# Minibinder variants against a helical face of NusB

The binder covered a mostly helical surface of NusB, a transcription antitermination protein from Gammaproteobacteria. On this surface a phenylalanine and several smaller nonpolar side chains lay among glutamates and arginines, beside an arginine-bearing loop near the N terminus.

Target sequence: MQKPVPNAPRAPRQQANTPASRHKARRFAMQGVYEWQLSGNDPFEIEARYRVENAMHKVDLAYFHELLQQTTRRALELDAVYEPFLDRKIDQLNPVERSILRIGCYELVHHIEIPYPIVLDEAIELAKDFGATDSFKYINSILDEVAKKVRQTERNARKS

Starting minibinder, 63 residues: MSREEQIEALARQLAAADGVSYEEAYEIISGAYDDYEDGVFTDLEVFSAYARAFARALKRRRQ

This is the structural model for those sequences.
């Protein structure tokens, strides 16, 4: 296939770029990461299939793409971030919990402009929607410990 | 080559390679250009893989 040539700048299309559209992006990304963990299918193929099979016009598509592609690409890096705080071996994590922890750690480490309480709240909502009955407590406990380590300055300011 | 001419050329290549109709391929390629310009993905080197993933997804859905 020939390599495309970028066009001259045009007026941006209206992109869904609200907290609600990002929330939806996280929901699809969690499911995509979950599927990738179980299947090993190419994240590009997972992304394309989700966009073909779902109504995603209110989803922040750039954020969905970023979360799915970066979380799967950085999976080992992200595992190293939360692993010290687990109460079990990383191989024993529920796949839903693993996908949520990977996304949450990605945001805590790579999106410092997102306040960490927001990252935790969004991860808790994913755990409530997709996880076992009390998974949200476990997820919250782990991500809170990660935030103590990687968001020290923000966390200290908030405790005052 | 104009954007329209590039879209048409790539759509013919995609349709031939991946077994989707020209009309489906055109929508895929045009959509991939829109996604790139809107910042959904930023690396042009993955454009072909991106487009082919959509073509395969459409084929699977028809079954």
């Amino acid at each position: 296939m020939q390599k495309p040539v970028p066009n001259a700048p045009r007026a941006p299309r209206q992109q869904a770029n609200t907290p609600a559209s990002r929330h939806k992006a996280r929901r699809f990304a969690m499911q995509g990461v979950y599927e990738w963990q179980l299947s090993g299918n190419d994240p590009f193929e997972i992304e394309a299939r989700y966009r073909v099979e779902n109504a995603m016009h209110k989803v922040d598509l750039a954020y969905f793409h970023e979360l799915l592609q970066q979380t799967t690409r950085r999976a080992l890096e992200l595992d190293a971030v939360y692993e010290p705080f687990l109460d079990r071996k990383i191989d024993q994590l529920n796949p839903v919990e693993r996908s949520i922890l990977r996304i949450g750690c990605y945001e805590l480490v790579h999106h410092i402009e997102i306040p960490y309480p927001i990252v935790l709240d969004e991860a808790i909502e994913l755990a409530k929607d997709f996880g076992a009955t009390d998974s949200f407590k476990y997820i919250n406990s782990i991500l809170d410990e990660v935030a103590k380590k990687v968001r020290q300055t923000e966390r200290n300011a908030r405790k005052s | 080559m104009s954007r329209e001419e590039q879209i048409e050329a790539l759509a013919r290549q995609l349709a031939a390679a991946d077994g989707v109709s020209y009309e489906e391929a055109y929508e895929i390629i045009s959509g991939a250009y829109d996604d790139y310009e809107d910042g959904v993905f930023t690396d042009l080197e993955v454009f072909s893989a991106y487009a082919r993933a959509f073509a395969r997804a459409l084929k699977r859905r028809r079954q």

The binder's third helix lay across target Phe44, Ala48 and Val52, while acidic residues on its second helix faced target Arg10, Arg13 and Arg51. The loop between these helices reached target Leu61, Ala62 and His65. All structures and binding effects described here were predicted by a model, and none was measured experimentally.

## Arg61Glu

Predicted affinity was lower with Arg61Glu than for the starting design. Near the end of binder helix 3, the arginine had rested against target Val52 and hydrogen-bonded to its backbone. Glutamate cannot donate such a bond, a possible cause, although the variant could not be placed reliably on the target.

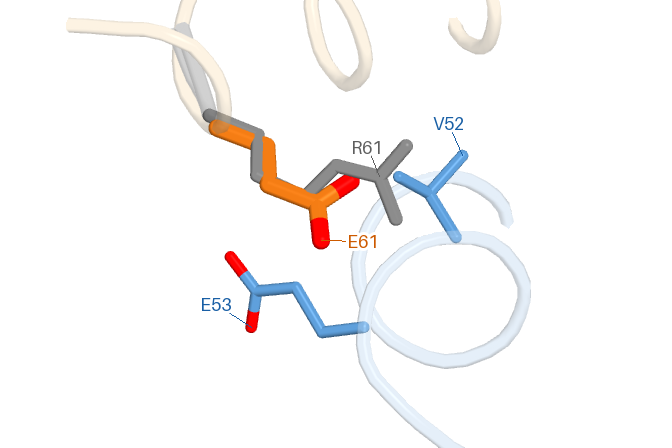
Arg61Glu overlaid on the earlier pose near target Val52 and Glu53, with the old side chain gray, the new one orange and target residues blue. Each close-up shows one of several predicted models, with close polar atoms joined by dashes; a bond that most other predictions lack is treated as absent in the text.

## Asp35Glu

Asp35Glu was expected to reduce affinity sharply. The aspartate, on binder helix 2, had formed salt bridges with target Arg13 and Arg51, and no dependable pose emerged for its replacement. Glutamate keeps the charge but adds a methylene, suggesting that the carboxylate's reach mattered.

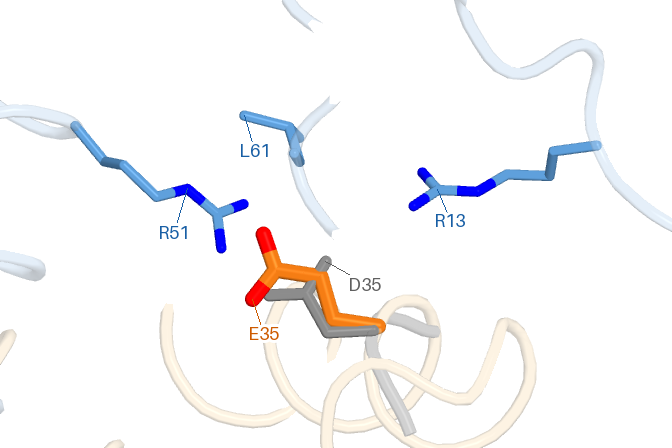
Asp35Glu superimposed on the earlier pose, with target Arg13, Arg51 and Leu61.

## Phe54Lys

The Phe54Lys variant was less likely to bind, by the model. From binder helix 3, the ring had touched target Ala48, Arg51 and Val52. The lysine's placement was uncertain, but a positive charge probably suited neither the nonpolar patch nor the nearby arginine.

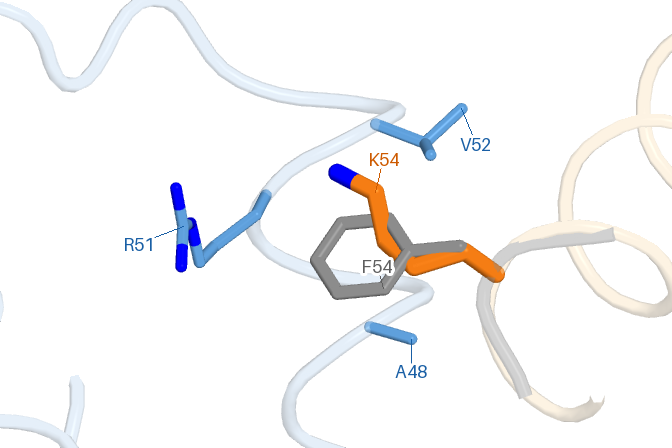
Phe54Lys laid onto the earlier pose beside target Ala48, Arg51 and Val52.

## Asp34Trp

Asp34Trp was predicted to diminish binding greatly. This helix 2 aspartate had paired with target Arg10 and Arg13. A bulky, neutral indole cannot replace those salt bridges, which may be why the model found no convincing arrangement for the complex.

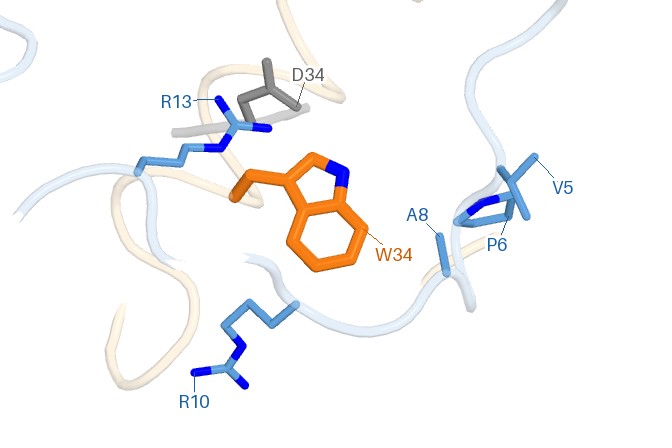
Asp34Trp with target Val5, Pro6, Ala8, Arg10 and Arg13.

## Asp35Gln/Ala53Tyr

Together, Asp35Gln/Ala53Tyr gave much lower predicted affinity. Glutamine removed the charge facing target Arg13 and Arg51, while tyrosine put a large ring where alanine had fitted against target Phe44 and Glu45. Lost attraction or crowding could have been responsible, and the uncertain structure did not distinguish them.

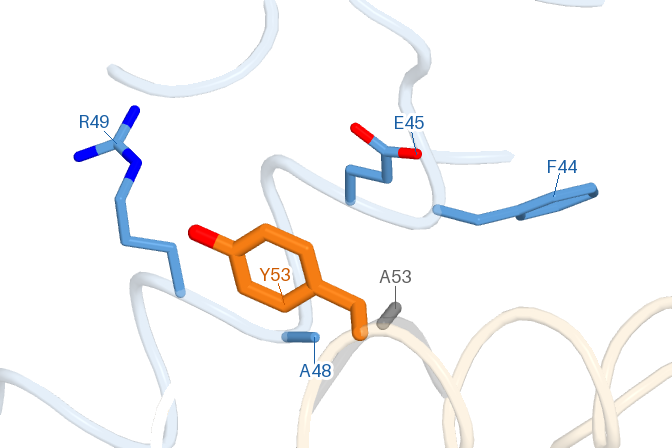
The Ala53Tyr mutation among target Phe44, Glu45, Ala48 and Arg49.

## Arg56Ile

Arg56Ile was expected to reduce affinity. The helix 3 arginine had made a salt bridge with target Glu45, which a short hydrocarbon side chain cannot do. That loss was a plausible explanation, though the new contacts were unresolved.

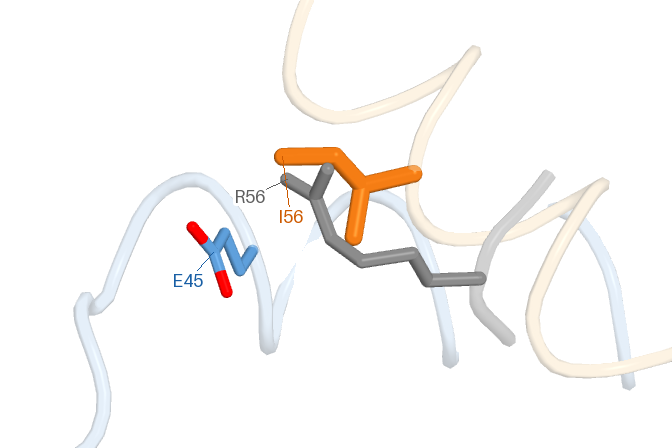
Arg56Ile beside target Glu45.

## Asp35Glu/Glu45Gln

By the model, the binder carrying Asp35Glu/Glu45Gln was far less likely to bind. It had no trustworthy pose. Binder Glu45, on helix 3, had lacked a steady target contact, whereas binder Asp35 had engaged target Arg13 and Arg51. Since Asp35Glu alone had fared very poorly, it could account for this result.

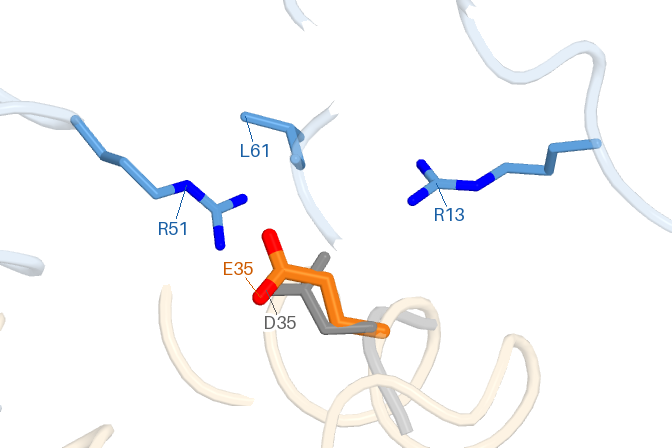
The Asp35Glu mutation overlaid on the earlier pose near target Arg13, Arg51 and Leu61.

## Ala57Val

Ala57Val was predicted to boost binding strongly over the starting design, and this variant became the best design so far. Like alanine, the helix 3 valine sat against target Ala48, Arg49 and Val52, and its extra methyl groups probably filled that space more fully.

Elsewhere, binder Arg61 exchanged its hydrogen bond to the backbone of target Val52 for a salt bridge with target Glu53, and binder Arg60 no longer lay near the like charge of target Arg49. Binder Tyr50 traded contact with target Phe44 for His65.

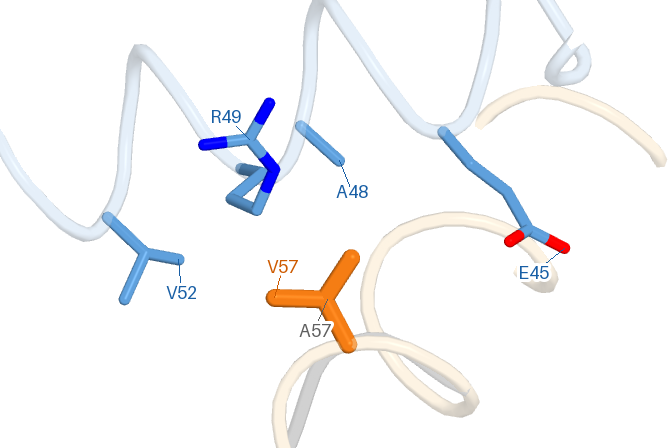
Ala57Val with target Glu45, Ala48, Arg49 and Val52, the old binder laid onto the new pose.

## Ala53Val/Val57Ile

Made on the Ala57Val design, Ala53Val/Val57Ile lowered predicted affinity steeply. Binder Ala53 had met target Phe44 and Glu45, one helical turn from where binder Val57 met target Ala48, Arg49 and Val52. Enlarging both may have overfilled a close-fitting surface, but no reliable structure was available to show this.

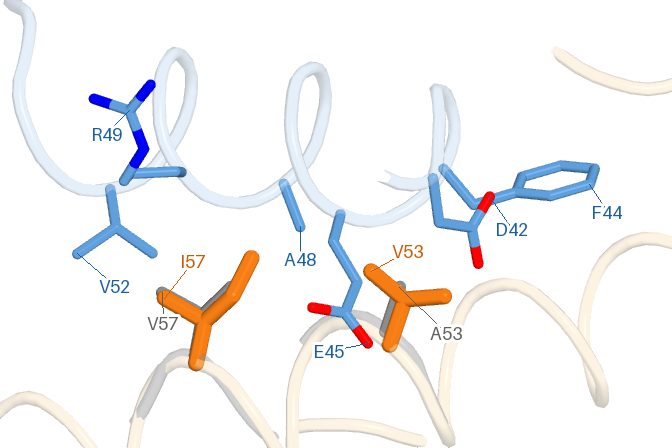
Ala53Val/Val57Ile on the earlier pose, facing target Phe44, Glu45, Ala48, Arg49 and Val52.

## Ser30Tyr

A large reduction in affinity was expected from Ser30Tyr. Neither serine nor tyrosine at this helix 2 position held a consistent contact with the target, so the contacts did not explain the result.

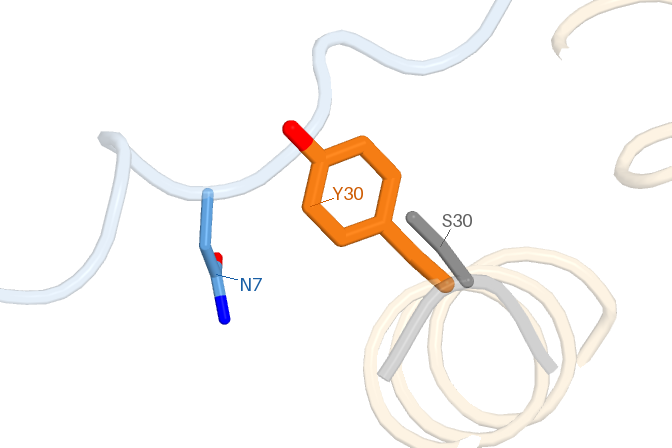
Ser30Tyr shown with target Asn7.

## Ala49Gly

Ala49Gly was predicted to diminish binding. The binder alanine's methyl group had leaned on target Phe44, and glycine kept no stable contact. Its flexible backbone may also have weakened helix 3.

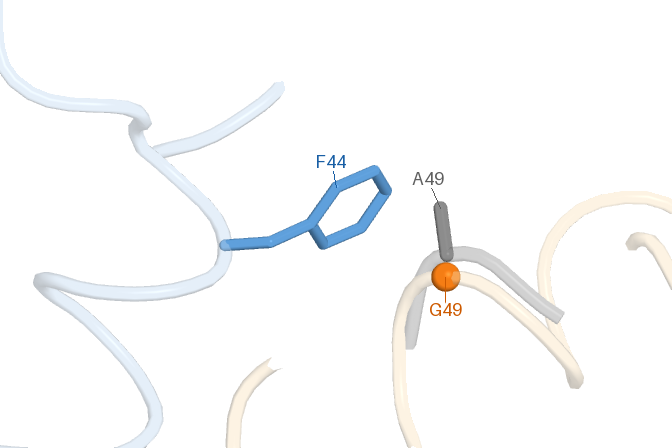
Ala49Gly next to target Phe44.

## Gly39Gln/Val57Gln

With Gly39Gln/Val57Gln, predicted affinity was far lower. The binder's loop glycine had grazed target Ala62, and its valine had nestled among target Ala48, Arg49 and Val52. Neither glutamine could be located with confidence. A polar amide may have suited the valine's site poorly, or the loop may have needed glycine's flexibility.

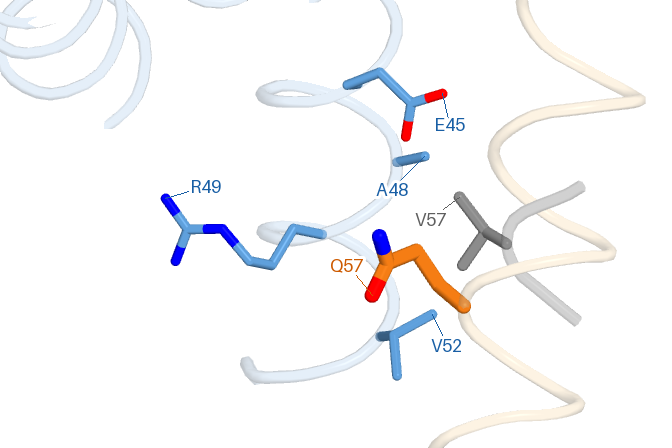
The Val57Gln mutation with target Glu45, Ala48, Arg49 and Val52.

## Thr42Pro

Thr42Pro was expected to enhance affinity, and it joined Ala57Val in the best design so far. In the loop before binder helix 3, threonine had made no lasting target contact, while proline lightly brushed target His65.

The binder also shifted. Its Tyr50 settled against target Glu47, Ala48 and Arg51, giving up a hydrogen bond to that arginine and contact with target His65. Binder Phe54 lost contact with target Arg51. Proline restricts the backbone, so a stiffer loop may have favored this new seating.

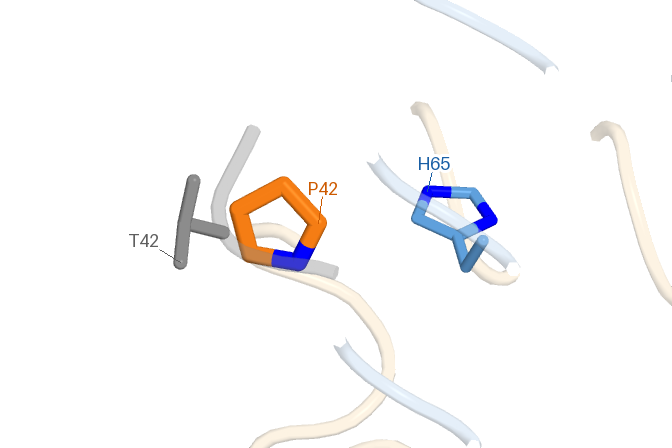
Thr42Pro near target His65.

## Asp35Glu on the Thr42Pro/Ala57Val design

In this background, Asp35Glu again made the binder much less likely to bind, by the model. Aspartate had bridged to target Arg13 and Arg51, whereas the glutamate variant found no well-defined position. The apparent preference for the shorter acid had survived the shift in pose.

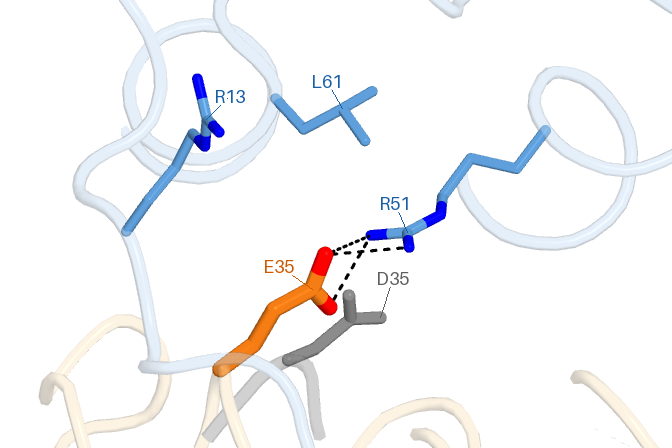
Asp35Glu with target Arg13, Arg51 and Leu61.

## Arg60Asn

Arg60Asn left predicted affinity essentially unchanged and was not kept. By this stage the helix 3 arginine formed a salt bridge with target Glu45, while asparagine had no regular partner. The bridge apparently added little, as is common for ion pairs exposed to water.

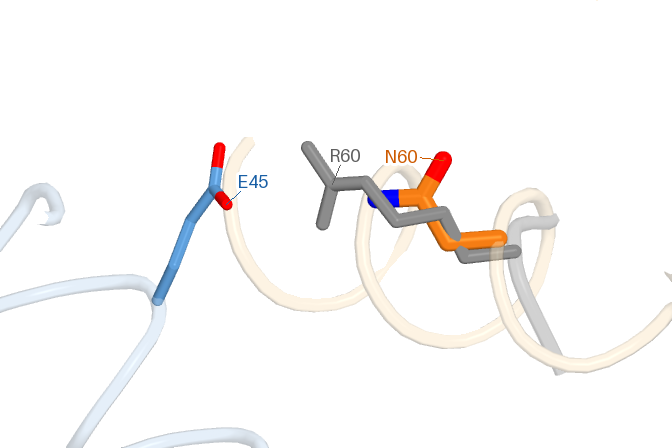
Arg60Asn shown with target Glu45.

## Gly39Ile/Tyr50Met

Gly39Ile/Tyr50Met was predicted to diminish binding severely. Isoleucine replaced the loop glycine that skimmed target Ala62, and methionine replaced the ring lying against target Glu47, Ala48 and Arg51. The resulting pose was uncertain, and either loop strain or lost aromatic packing could have contributed.

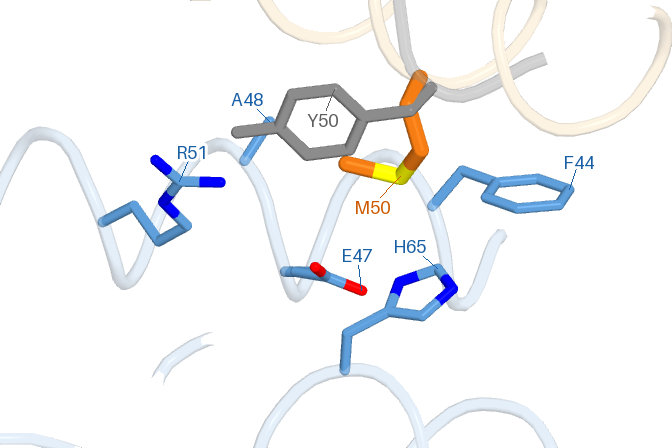
The Tyr50Met mutation among target Phe44, Glu47, Ala48, Arg51 and His65.

## Asp34Glu/Val40Ile

For Asp34Glu/Val40Ile, predicted affinity was much lower. The longer acid still touched target Arg10, but its salt bridge moved from that residue to target Arg13. In the binder loop, isoleucine retained valine's contacts with target Leu61 and Ala62. Altered charge pairing or added bulk might have mattered, but neither mutation was tested alone.

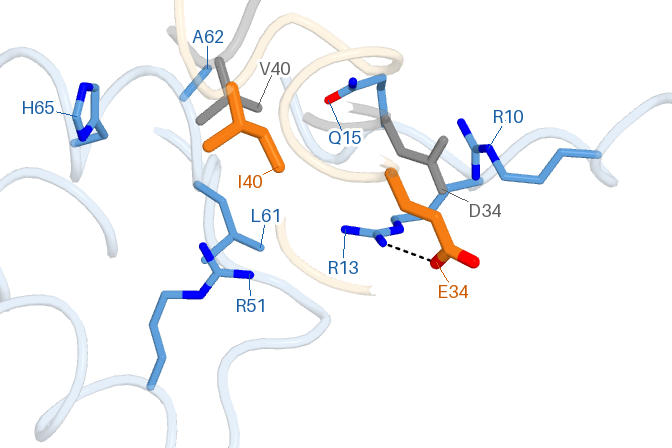
Asp34Glu/Val40Ile with target residues including Arg10, Arg13, Leu61 and Ala62.

## Ala49Gln/Phe54Leu

Ala49Gln/Phe54Leu was expected to enhance affinity greatly, and both helix 3 mutations were kept. Glutamine preserved alanine's contact with target Phe44, perhaps offering the ring more surface. Leucine stayed against target Ala48 but lacked phenylalanine's contact with target Val52. A smaller nonpolar side chain may have let the helix sit better, though the contacts did not clearly explain the gain, and neither mutation could be credited separately.

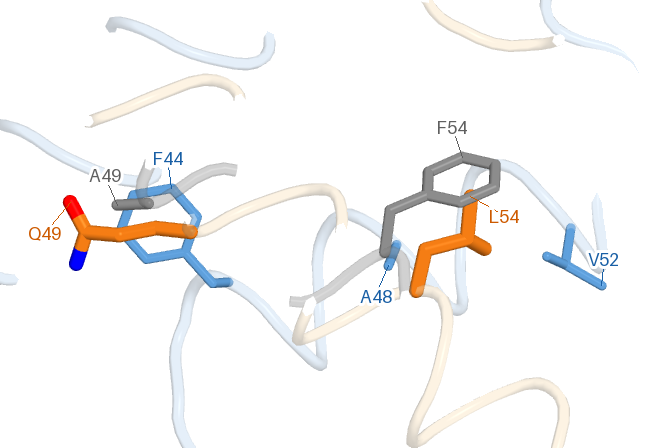
Ala49Gln/Phe54Leu with target Phe44, Ala48 and Val52.

## Thr42Pro/Ala49Gln/Phe54Leu/Ala57Val

The best design overall carried these four mutations. Its predicted affinity was far higher than that of the start, and its interface was modelled with confidence.

Final sequence: MSREEQIEALARQLAAADGVSYEEAYEIISGAYDDYEDGVFPDLEVFSQYARALARVLKRRRQ

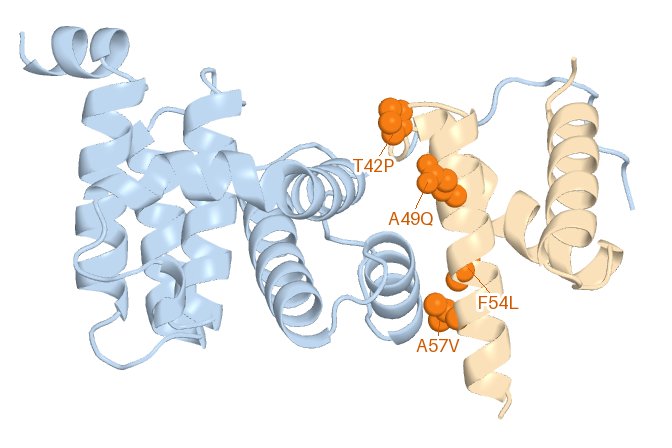
The whole final complex, with the target pale blue, the binder pale orange and the side chains of Thr42Pro/Ala49Gln/Phe54Leu/Ala57Val as orange spheres.

## What this NusB surface wanted from a binder

The predictions favored an acidic helix 2, with binder Asp34, Glu37 and Asp38 engaging the target loop at Arg10 and Arg13, and binder Asp35 paired with target Arg51. Charge alone seemed insufficient at position 35, where glutamate fared badly each time.

On binder helix 3, they favored closely fitted side chains over target Phe44, Ala48 and their neighbors: valine at 57, alanine at 53, tyrosine at 50, and glutamine at 49 together with leucine at 54. Binder Arg56 complemented target Asp42 and Glu45, and binder Arg61 paired with target Glu53, while binder Arg60 appeared replaceable. The preferred connecting loop kept Gly39 and carried Pro42, with its Val40 and Phe41 against target Leu61 and His65.

Changes to the binder that the predictions disfavored included tryptophan at 34, lysine at 54, glycine at 49, isoleucine at 56, glutamate at 61 and, for unclear reasons, tyrosine at 30. Variants that enlarged binder Ala53 or replaced Gly39, Tyr50 or Val57 also fared poorly, but that evidence came only from paired mutations.